# A minibinder for an Algoriphagus universal stress protein

The target was a universal stress protein family protein from Algoriphagus.

Target sequence: MAKTILIPTDFTVESLNLAKTALENNSNTTEKLRIILVYGQWTSSSITELLFYSKGQILEVLENEEFKCSCKMLLAKYESIIDQMSIDIFSGTNQNAFENYLEGNKVTEAYIPRNYKLKLKNRNSFNLIPFFTKSKTQLFEVNWNTVSLENSENQKNEISSLFFTHGQIAH

Starting binder: SMKKLTYEEAVKKLKEIKDLKDIDAGPIVKTEDGKLELAFLIFDKNGKGYGAMAIFTKEELEKLKNEPELKEYLRVN

Backbone model:
């Protein structure tokens, strides 16, 4: 059965460290991956319908050429293991809505940043991270600020262990 | 649309990034005049990310692969 990996985005190249890490962790898989990049924004139901029928229009509003270019590179590099990579908006207001979203999309695991704070683009945007951390989904934390840790081999090993150990936090 | 960098511009941009970690290049698309169009995804050791587009000759791509300051970080996909 293919994995479905949920990854928050803020449409920056830096936030794609999450997707890169997820793809690297699964580079030897025989199962294809579905990757959902999700952004938190309160919207009307009409915007949800646009996501199902006019994804290109939504992407033009929220993403930029640098981000799009970077996503294309990831798709090309990992083409053999990616079944689908898509961008979605979550508009729910509570934890139950987020749990239903996870179930509806058959999400099997998620990646979140440890020290990077996802940017909010407008006043209707909201931080998704609390929903991830309180969810029942298998969770991987990613820390990509490693300058202070690169001065030691033991710290290098700890960085690798940290990513995977924190990502196995059960909820 | 995003500006497509020349070889000189791309190398300058890459060398200006301190603490390089990963340079991923591709997909490679041939232009009508036989040049190579490619995307870059670049991360430094602090996790800062950069995206770029470039157009190289085949000789320029091979030259990039052998740049002493860049080659250990570069992967062409």
């Amino acid at each position: 059965m293919a994995k479905t990996i949920l990854i928050p985005t803020d449409f920056t190249v830096e936030s794609l460290n999450l997707a890169k890490t997820a793809l690297e962790n699964n580079s030897n898989t025989t199962e294809k991956l579905r990757i959902i990049l999700v952004y938190g924004q309160w919207t009307s139901s009409s915007i949800t319908e646009l996501l199902f029928y006019s994804k290109g229009q939504i992407l033009e509003v929220l993403e930029n050429e640098e981000f799009k270019c970077s996503c294309k590179m990831l798709l090309a590099k990992y083409e053999s293991i990616i079944d689908q990579m898509s961008i979605d908006i979550f508009s729910g207001t509570n934890q139950n809505a987020f749990e239903n979203y996870l179930e509806g999309n058959k999400v099997t695991e998620a990646y979140i940043p440890r020290n990077y704070k996802l940017k909010l683009k407008n006043r209707n945007s909201f931080n998704l991270i609390p929903f991830f951390t309180k969810s029942k989904t298998q969770l991987f934390e990613v820390n990509w600020n490693t300058v202070s840790l690169e001065n030691s081999e033991n710290q290098k090993n700890e960085i690798s262990s940290l990513f995977f150990t924190h990502g196995q936090i059960a909820h | 649309s995003m500006k497509k960098l020349t070889y000189e511009e791309a190398v300058k941009k890459l060398k200006e990034i301190k603490d390089l970690k990963d340079i991923d290049a591709g997909p490679i698309v041939k232009t009508e005049d036989g040049k190579l169009e490619l995307a870059f995804l670049i991360f430094d050791k602090n996790g800062k990310g950069y995206g770029a587009m470039a157009i190289f000759t085949k000789e320029e791509l091979e030259k990039l692969k052998n740049e002493p300051e860049l080659k250990e970080y570069l992967r062409v996909n």

All structures and outcomes described here were computed, and none was measured in an assay.

## Step 1: position 21

The first replacement was K to V at position 21, in the binder's first strand, where the lysine had no lasting contact with the target. The variant came out far behind in the prediction, so the starting design remained the parent, the best design so far. V21 rested against target F164, and the binder shifted. The new hydrophobic contact may have favored a poorer placement.

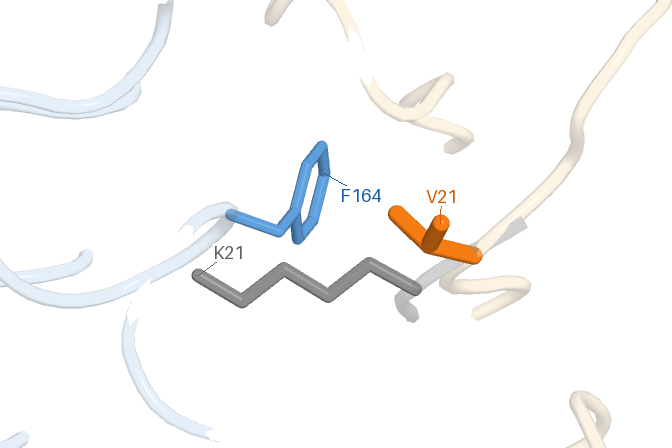
K to V at position 21 near target F164, with the old side chain gray, the new one orange and target residues blue. The close-ups each come from a single predicted structure, whose polar contacts are dashed; the text follows the consensus of the predictions, so the two can differ.

## Step 2: positions 22 and 72

This step combined D to A at position 22 with E to K at position 72. Binder D22, in the first strand, had formed a salt bridge with target K20, while E72 lay in a loop without steady contact. The pair was predicted to be very harmful and was dropped. A22 only grazed K20, binder K72 found no partner, and the binder moved. The lost salt bridge was a plausible cause, though neither replacement was tested alone.

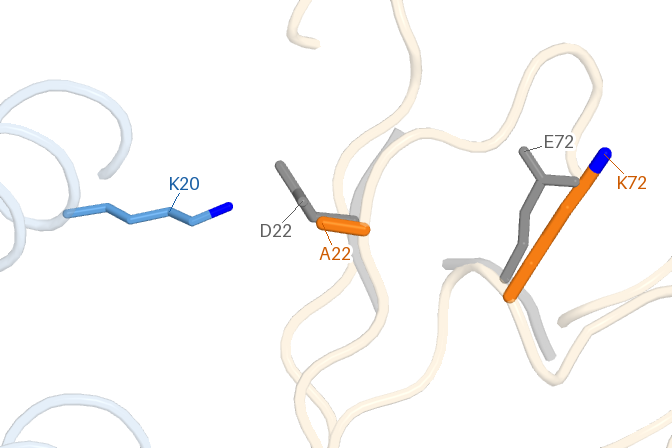
D to A at position 22 and E to K at position 72, with target K20.

## Step 3: positions 25 and 43

Next came A to S at position 25 and F to Y at position 43. In the first strand, A25 had no regular partner; in the second, F43 lay against target V13, L16, N17 and K20. The modelled interaction got much weaker, and the parent stayed.

Y43 hydrogen-bonded to the backbone of V13 and kept N17 but lost its packing with L16 and K20, while S25 brushed target M73 and K77. In the shifted complex, binder P27 reached K77 and binder A39 reached M73. The added hydroxyls may have suited these largely nonpolar surfaces poorly, but their effects could not be separated.

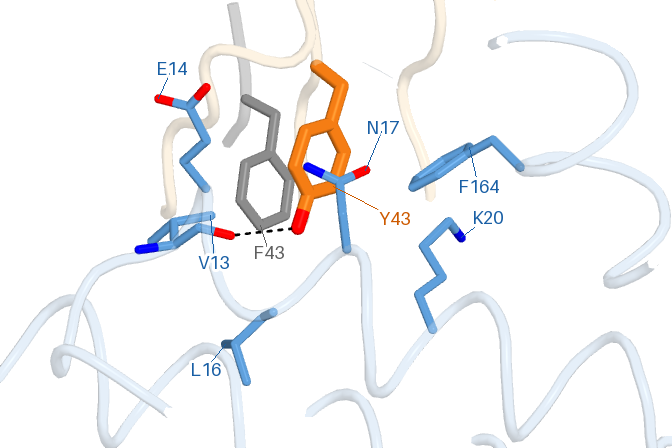
F to Y at position 43, with target V13, E14, L16, N17, K20 and F164.

## Step 4: positions 2 and 51

The replacements were M to P at position 2 and G to A at position 51. The binder's loop residue M2 had leaned on target E65 and E66, and G51, in the third strand, had made a backbone hydrogen bond to E66. The variant underperformed badly in silico and was discarded. It could not be placed reliably on the target. Proline might have removed useful packing, or alanine might have crowded a close backbone approach.

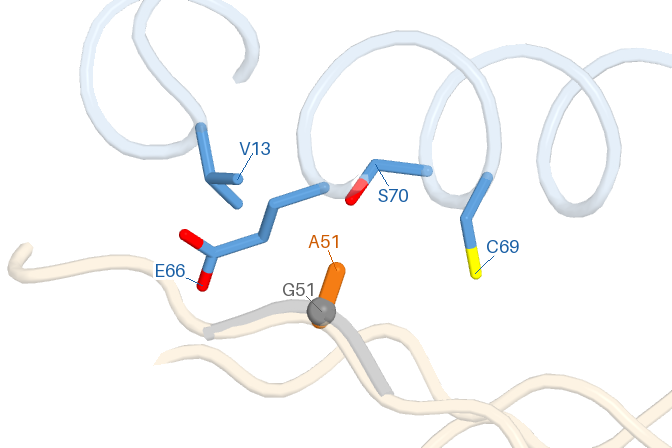
G to A at position 51, overlaid on the parent's pose, with target V13, E66, C69 and S70.

## Step 5: position 38

L to V at position 38 shortened a second-strand residue that had no stable target contact. This was predicted to weaken binding greatly and was not kept. Valine made no contact either, yet the binder shifted. The contacts did not explain the loss; leucine may have supported the binder's own fold.

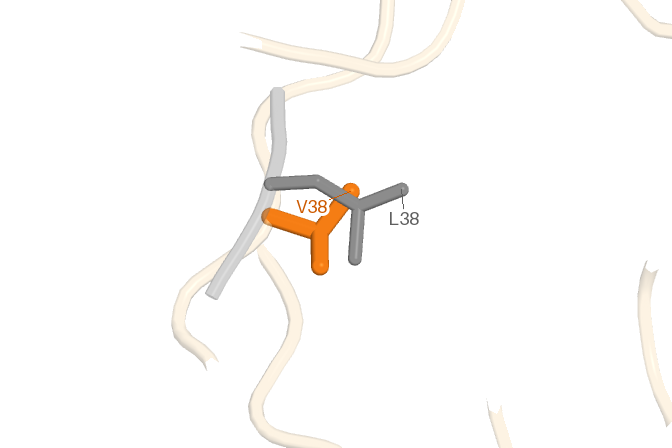
L to V at position 38, with no target residue near enough to draw.

## Step 6: position 24

D to E at position 24 lengthened a first-strand residue that had touched target M73 and K77 and formed a salt bridge with the latter. The variant came out behind in the prediction, so aspartate stayed. E24 retained the bridge and the M73 contact but stopped packing against K77, and the binder moved. With charge unchanged, the shorter reach of aspartate probably fitted better.

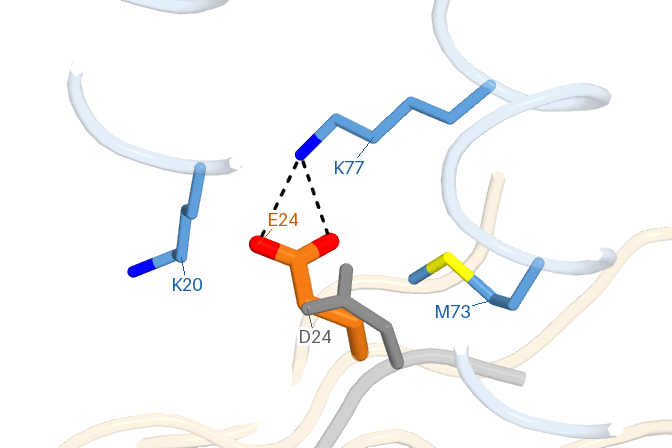
D to E at position 24, with target K20, M73 and K77.

## Step 7: position 52

A to F at position 52 enlarged a third-strand residue that had only skimmed target C69. It was predicted to be harmful and was set aside. F52 brushed target L75 instead, and binder M2 picked up target I82. The ring apparently found little surface to bury.

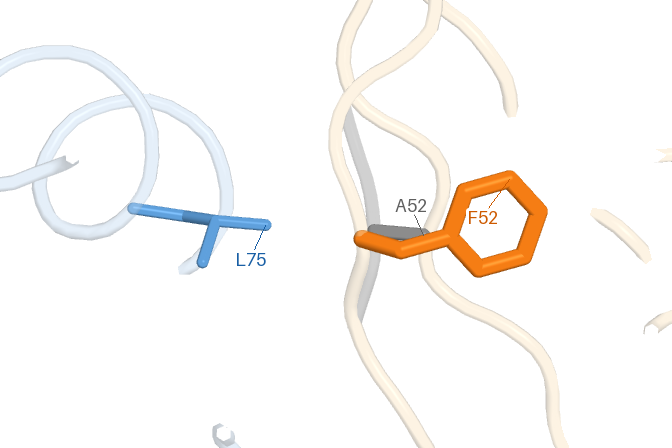
A to F at position 52, with the parent overlaid on the new pose and target L75 drawn.

## Step 8: positions 39 and 40

Neighbors in the second strand changed together: A to S at position 39 and F to W at position 40. Both had been in faint contact with target C69, and A39 also with M73. The variant fell far behind its parent in the prediction and was dropped. No dependable complex emerged. Either a polar group beside M73 or the bulkier ring could have been responsible.

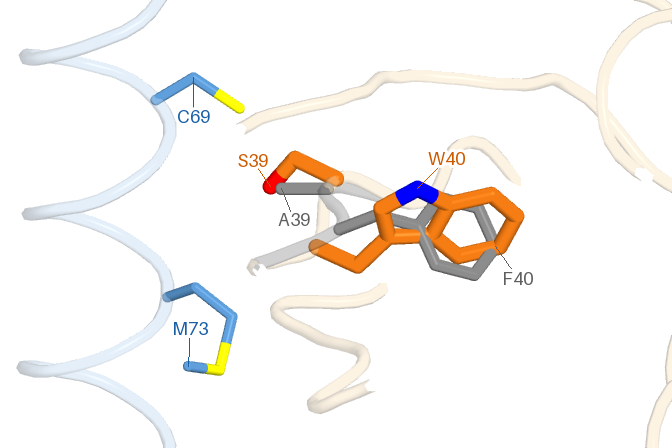
F to W at position 40 and A to S at position 39, overlaid on the parent's pose, with target C69 and M73.

## Step 9: position 52

A to L at position 52 again replaced the alanine that skimmed target C69. The modelled interaction got weaker, and the parent was retained. L52 made no steady target contact, so its extra hydrophobic bulk seemingly added nothing to the interface.

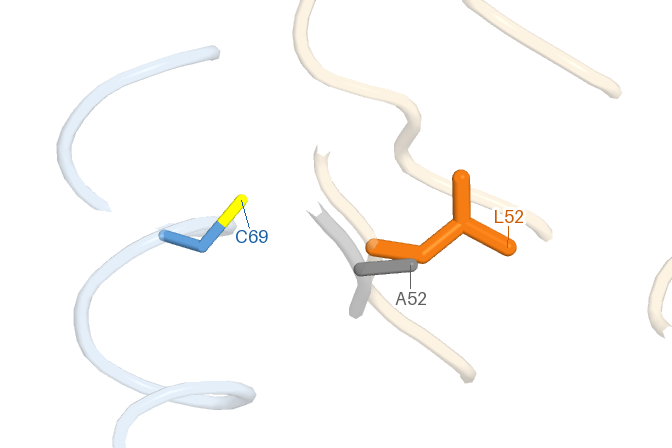
A to L at position 52, with target C69.

## Step 10: position 52

The same alanine, lightly touching C69, was next exchanged for tyrosine: A to Y at position 52. This was predicted to be harmless but offered no clear gain, so the parent stayed. Y52 grazed target L75, while binder M2 gained target I82 and binder D24 gained target K72. Since tyrosine was tolerated, size alone could not explain the phenylalanine and leucine results.

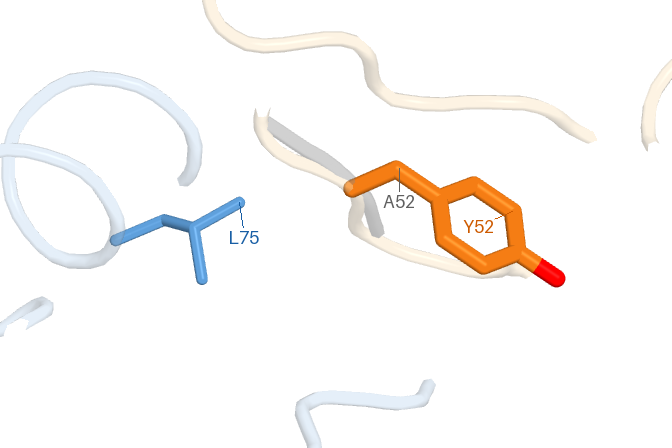
A to Y at position 52, with the parent overlaid on the new pose and target L75 drawn.

## Step 11: position 26

G to A at position 26 added a methyl group in the first strand, where glycine had scarcely reached target M73. The variant outperformed the starting design in silico and became the new parent.

A26 nestled against target M73, A76 and K77. As the binder shifted, its D24 gained a salt bridge to target K20, its I28 met target K72, and its A39 settled against M73. The methyl probably filled a small gap against the helix and may also have steadied the strand.

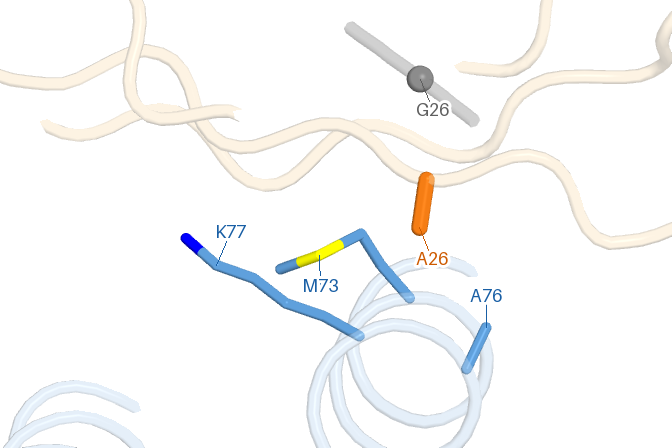
G to A at position 26, with target M73, A76 and K77.

## Step 12: position 27

P to I at position 27 altered the adjacent first-strand residue, which had only a glancing contact with target A76. The replacement was predicted to weaken binding sharply and was rejected. The variant had no trustworthy placement. Proline's constrained backbone may have mattered more than its contact.

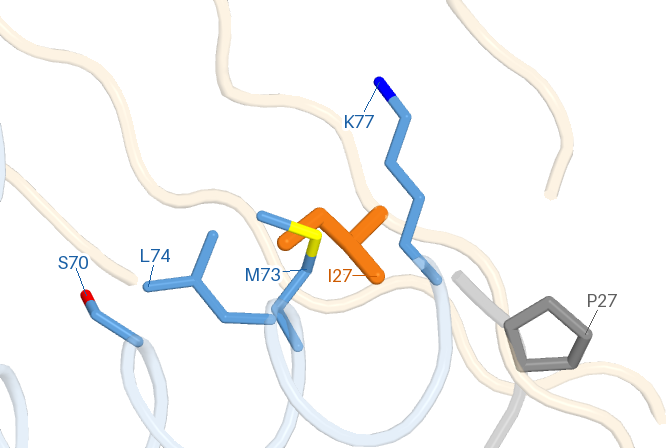
P to I at position 27, overlaid on the parent's pose, with target S70, M73, L74 and K77.

## Step 13: position 44

D to N at position 44 removed a charge from a second-strand residue without a steady target partner. The modelled interaction was essentially unchanged, and the parent was kept. N44 also stayed clear of the target, although binder L41 lost its contact with target S70. This charge appeared to matter little.

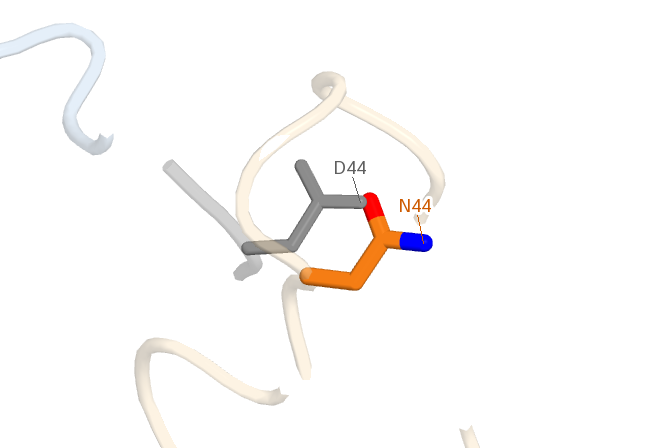
D to N at position 44, with no target residue near enough to draw.

## Step 14: positions 41 and 52

This step paired L to M at position 41 with A to L at position 52. In the second strand, L41 had rested on target S70, M73 and L74, while A52 still skimmed C69. The variant came out ahead in the prediction, and both replacements were carried forward.

M41 kept leucine's partners and extended to target V13, L16 and K20, whereas L52 merely brushed C69. Binder G47 traded its hydrogen bond to target N17 for a backbone pairing with target N145, and binder F43 lost K20. Flexible methionine plausibly helped by spanning two helical stretches. However, it was never tested alone, and L52 had been unfavorable by itself only on an earlier parent, so the credit belonged to the pair.

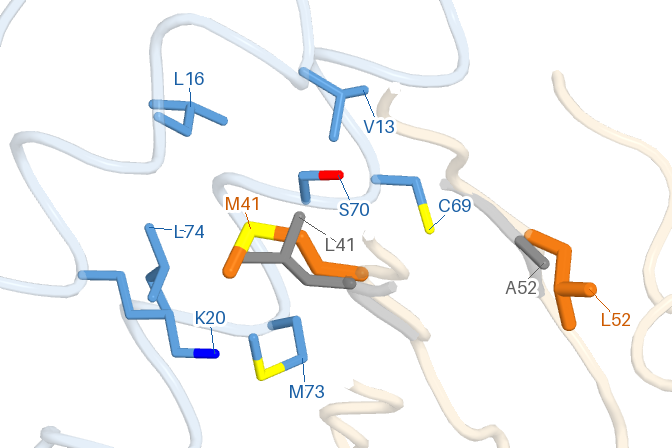
L to M at position 41 and A to L at position 52, with target V13, L16, K20, C69, S70, M73 and L74.

## Step 15: positions 1 and 40

The replacements were S to K at position 1 and F to I at position 40. The binder's terminal S1 had grazed target E65, and second-strand F40 had lightly touched C69, S70 and M73. Together they were predicted to be strongly harmful and were dropped. The binder sat differently, with K1 against target S80 and I40 just reaching L75. Either change could have displaced it.

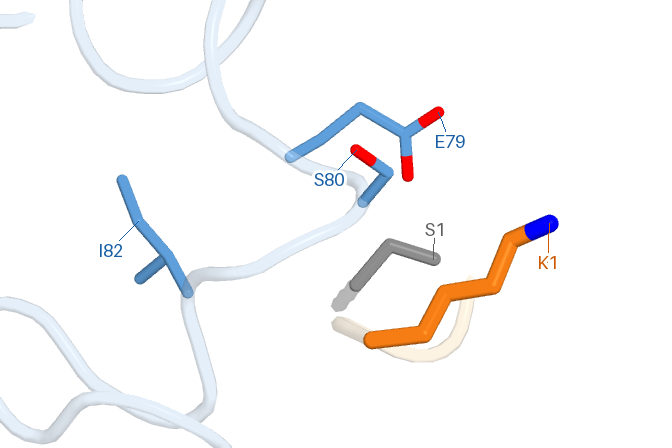
S to K at position 1, with the parent overlaid on the new pose and target E79, S80 and I82 drawn.

## Step 16: positions 48 and 49

K to M at position 48 accompanied G to Y at position 49, both in the third strand. Each had brushed target E14, and G49 also V13 and E66. The variant underperformed severely in silico, leaving the parent in place. No credible complex was found. Tyrosine may have lacked room, or losing a positive charge near E14 may have hurt.

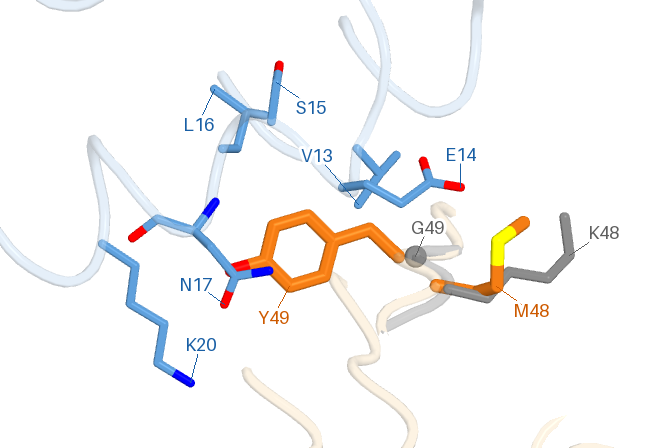
G to Y at position 49 and K to M at position 48, overlaid on the parent's pose, with target V13, E14, S15, L16, N17 and K20.

## The best design and what the target wants

The best design came from step 14 and carried A26, M41 and L52. It came out far ahead of the start in the prediction, with a confidently modelled interface.

Final binder: SMKKLTYEEAVKKLKEIKDLKDIDAAPIVKTEDGKLELAFMIFDKNGKGYGLMAIFTKEELEKLKNEPELKEYLRVN

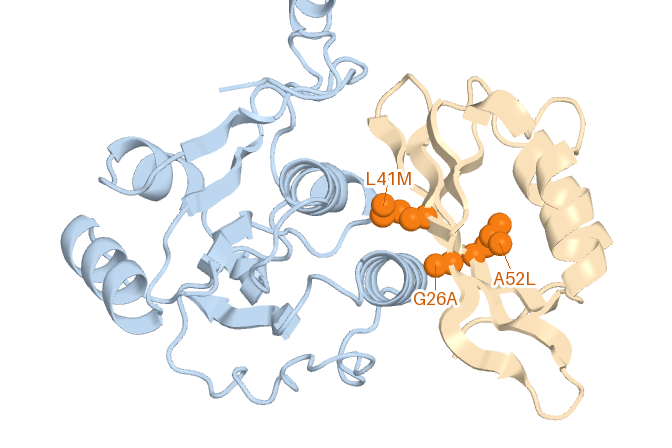
The final complex, with the target pale blue, the binder pale orange and side chains differing from the start as orange spheres.

The predictions favored a nonpolar center against the target's helices: a small alanine at binder position 26 and alanine at 39 beside M73, a flexible methionine at 41 reaching from V13 to L74, and phenylalanine at 43 against V13, E14 and N17. They also favored acidic residues at 22 and 24 facing target K20 and K77, with aspartate preferred over glutamate at 24.

Around this center, binder M2 and M53 lay against target C69, I28 against K72, and N77 against K77. Binder residues 45 to 47 made backbone hydrogen bonds with the target loop at N145 and V147.

The predictions argued against replacing binder K21 with valine, P27 with isoleucine or L38 with valine, despite their sparse contacts. Bulk at 52 brought no gain alone. More tentatively, because these changes came only in pairs, they discouraged adding hydroxyls to the nonpolar face, replacing F40, or enlarging G49 and G51.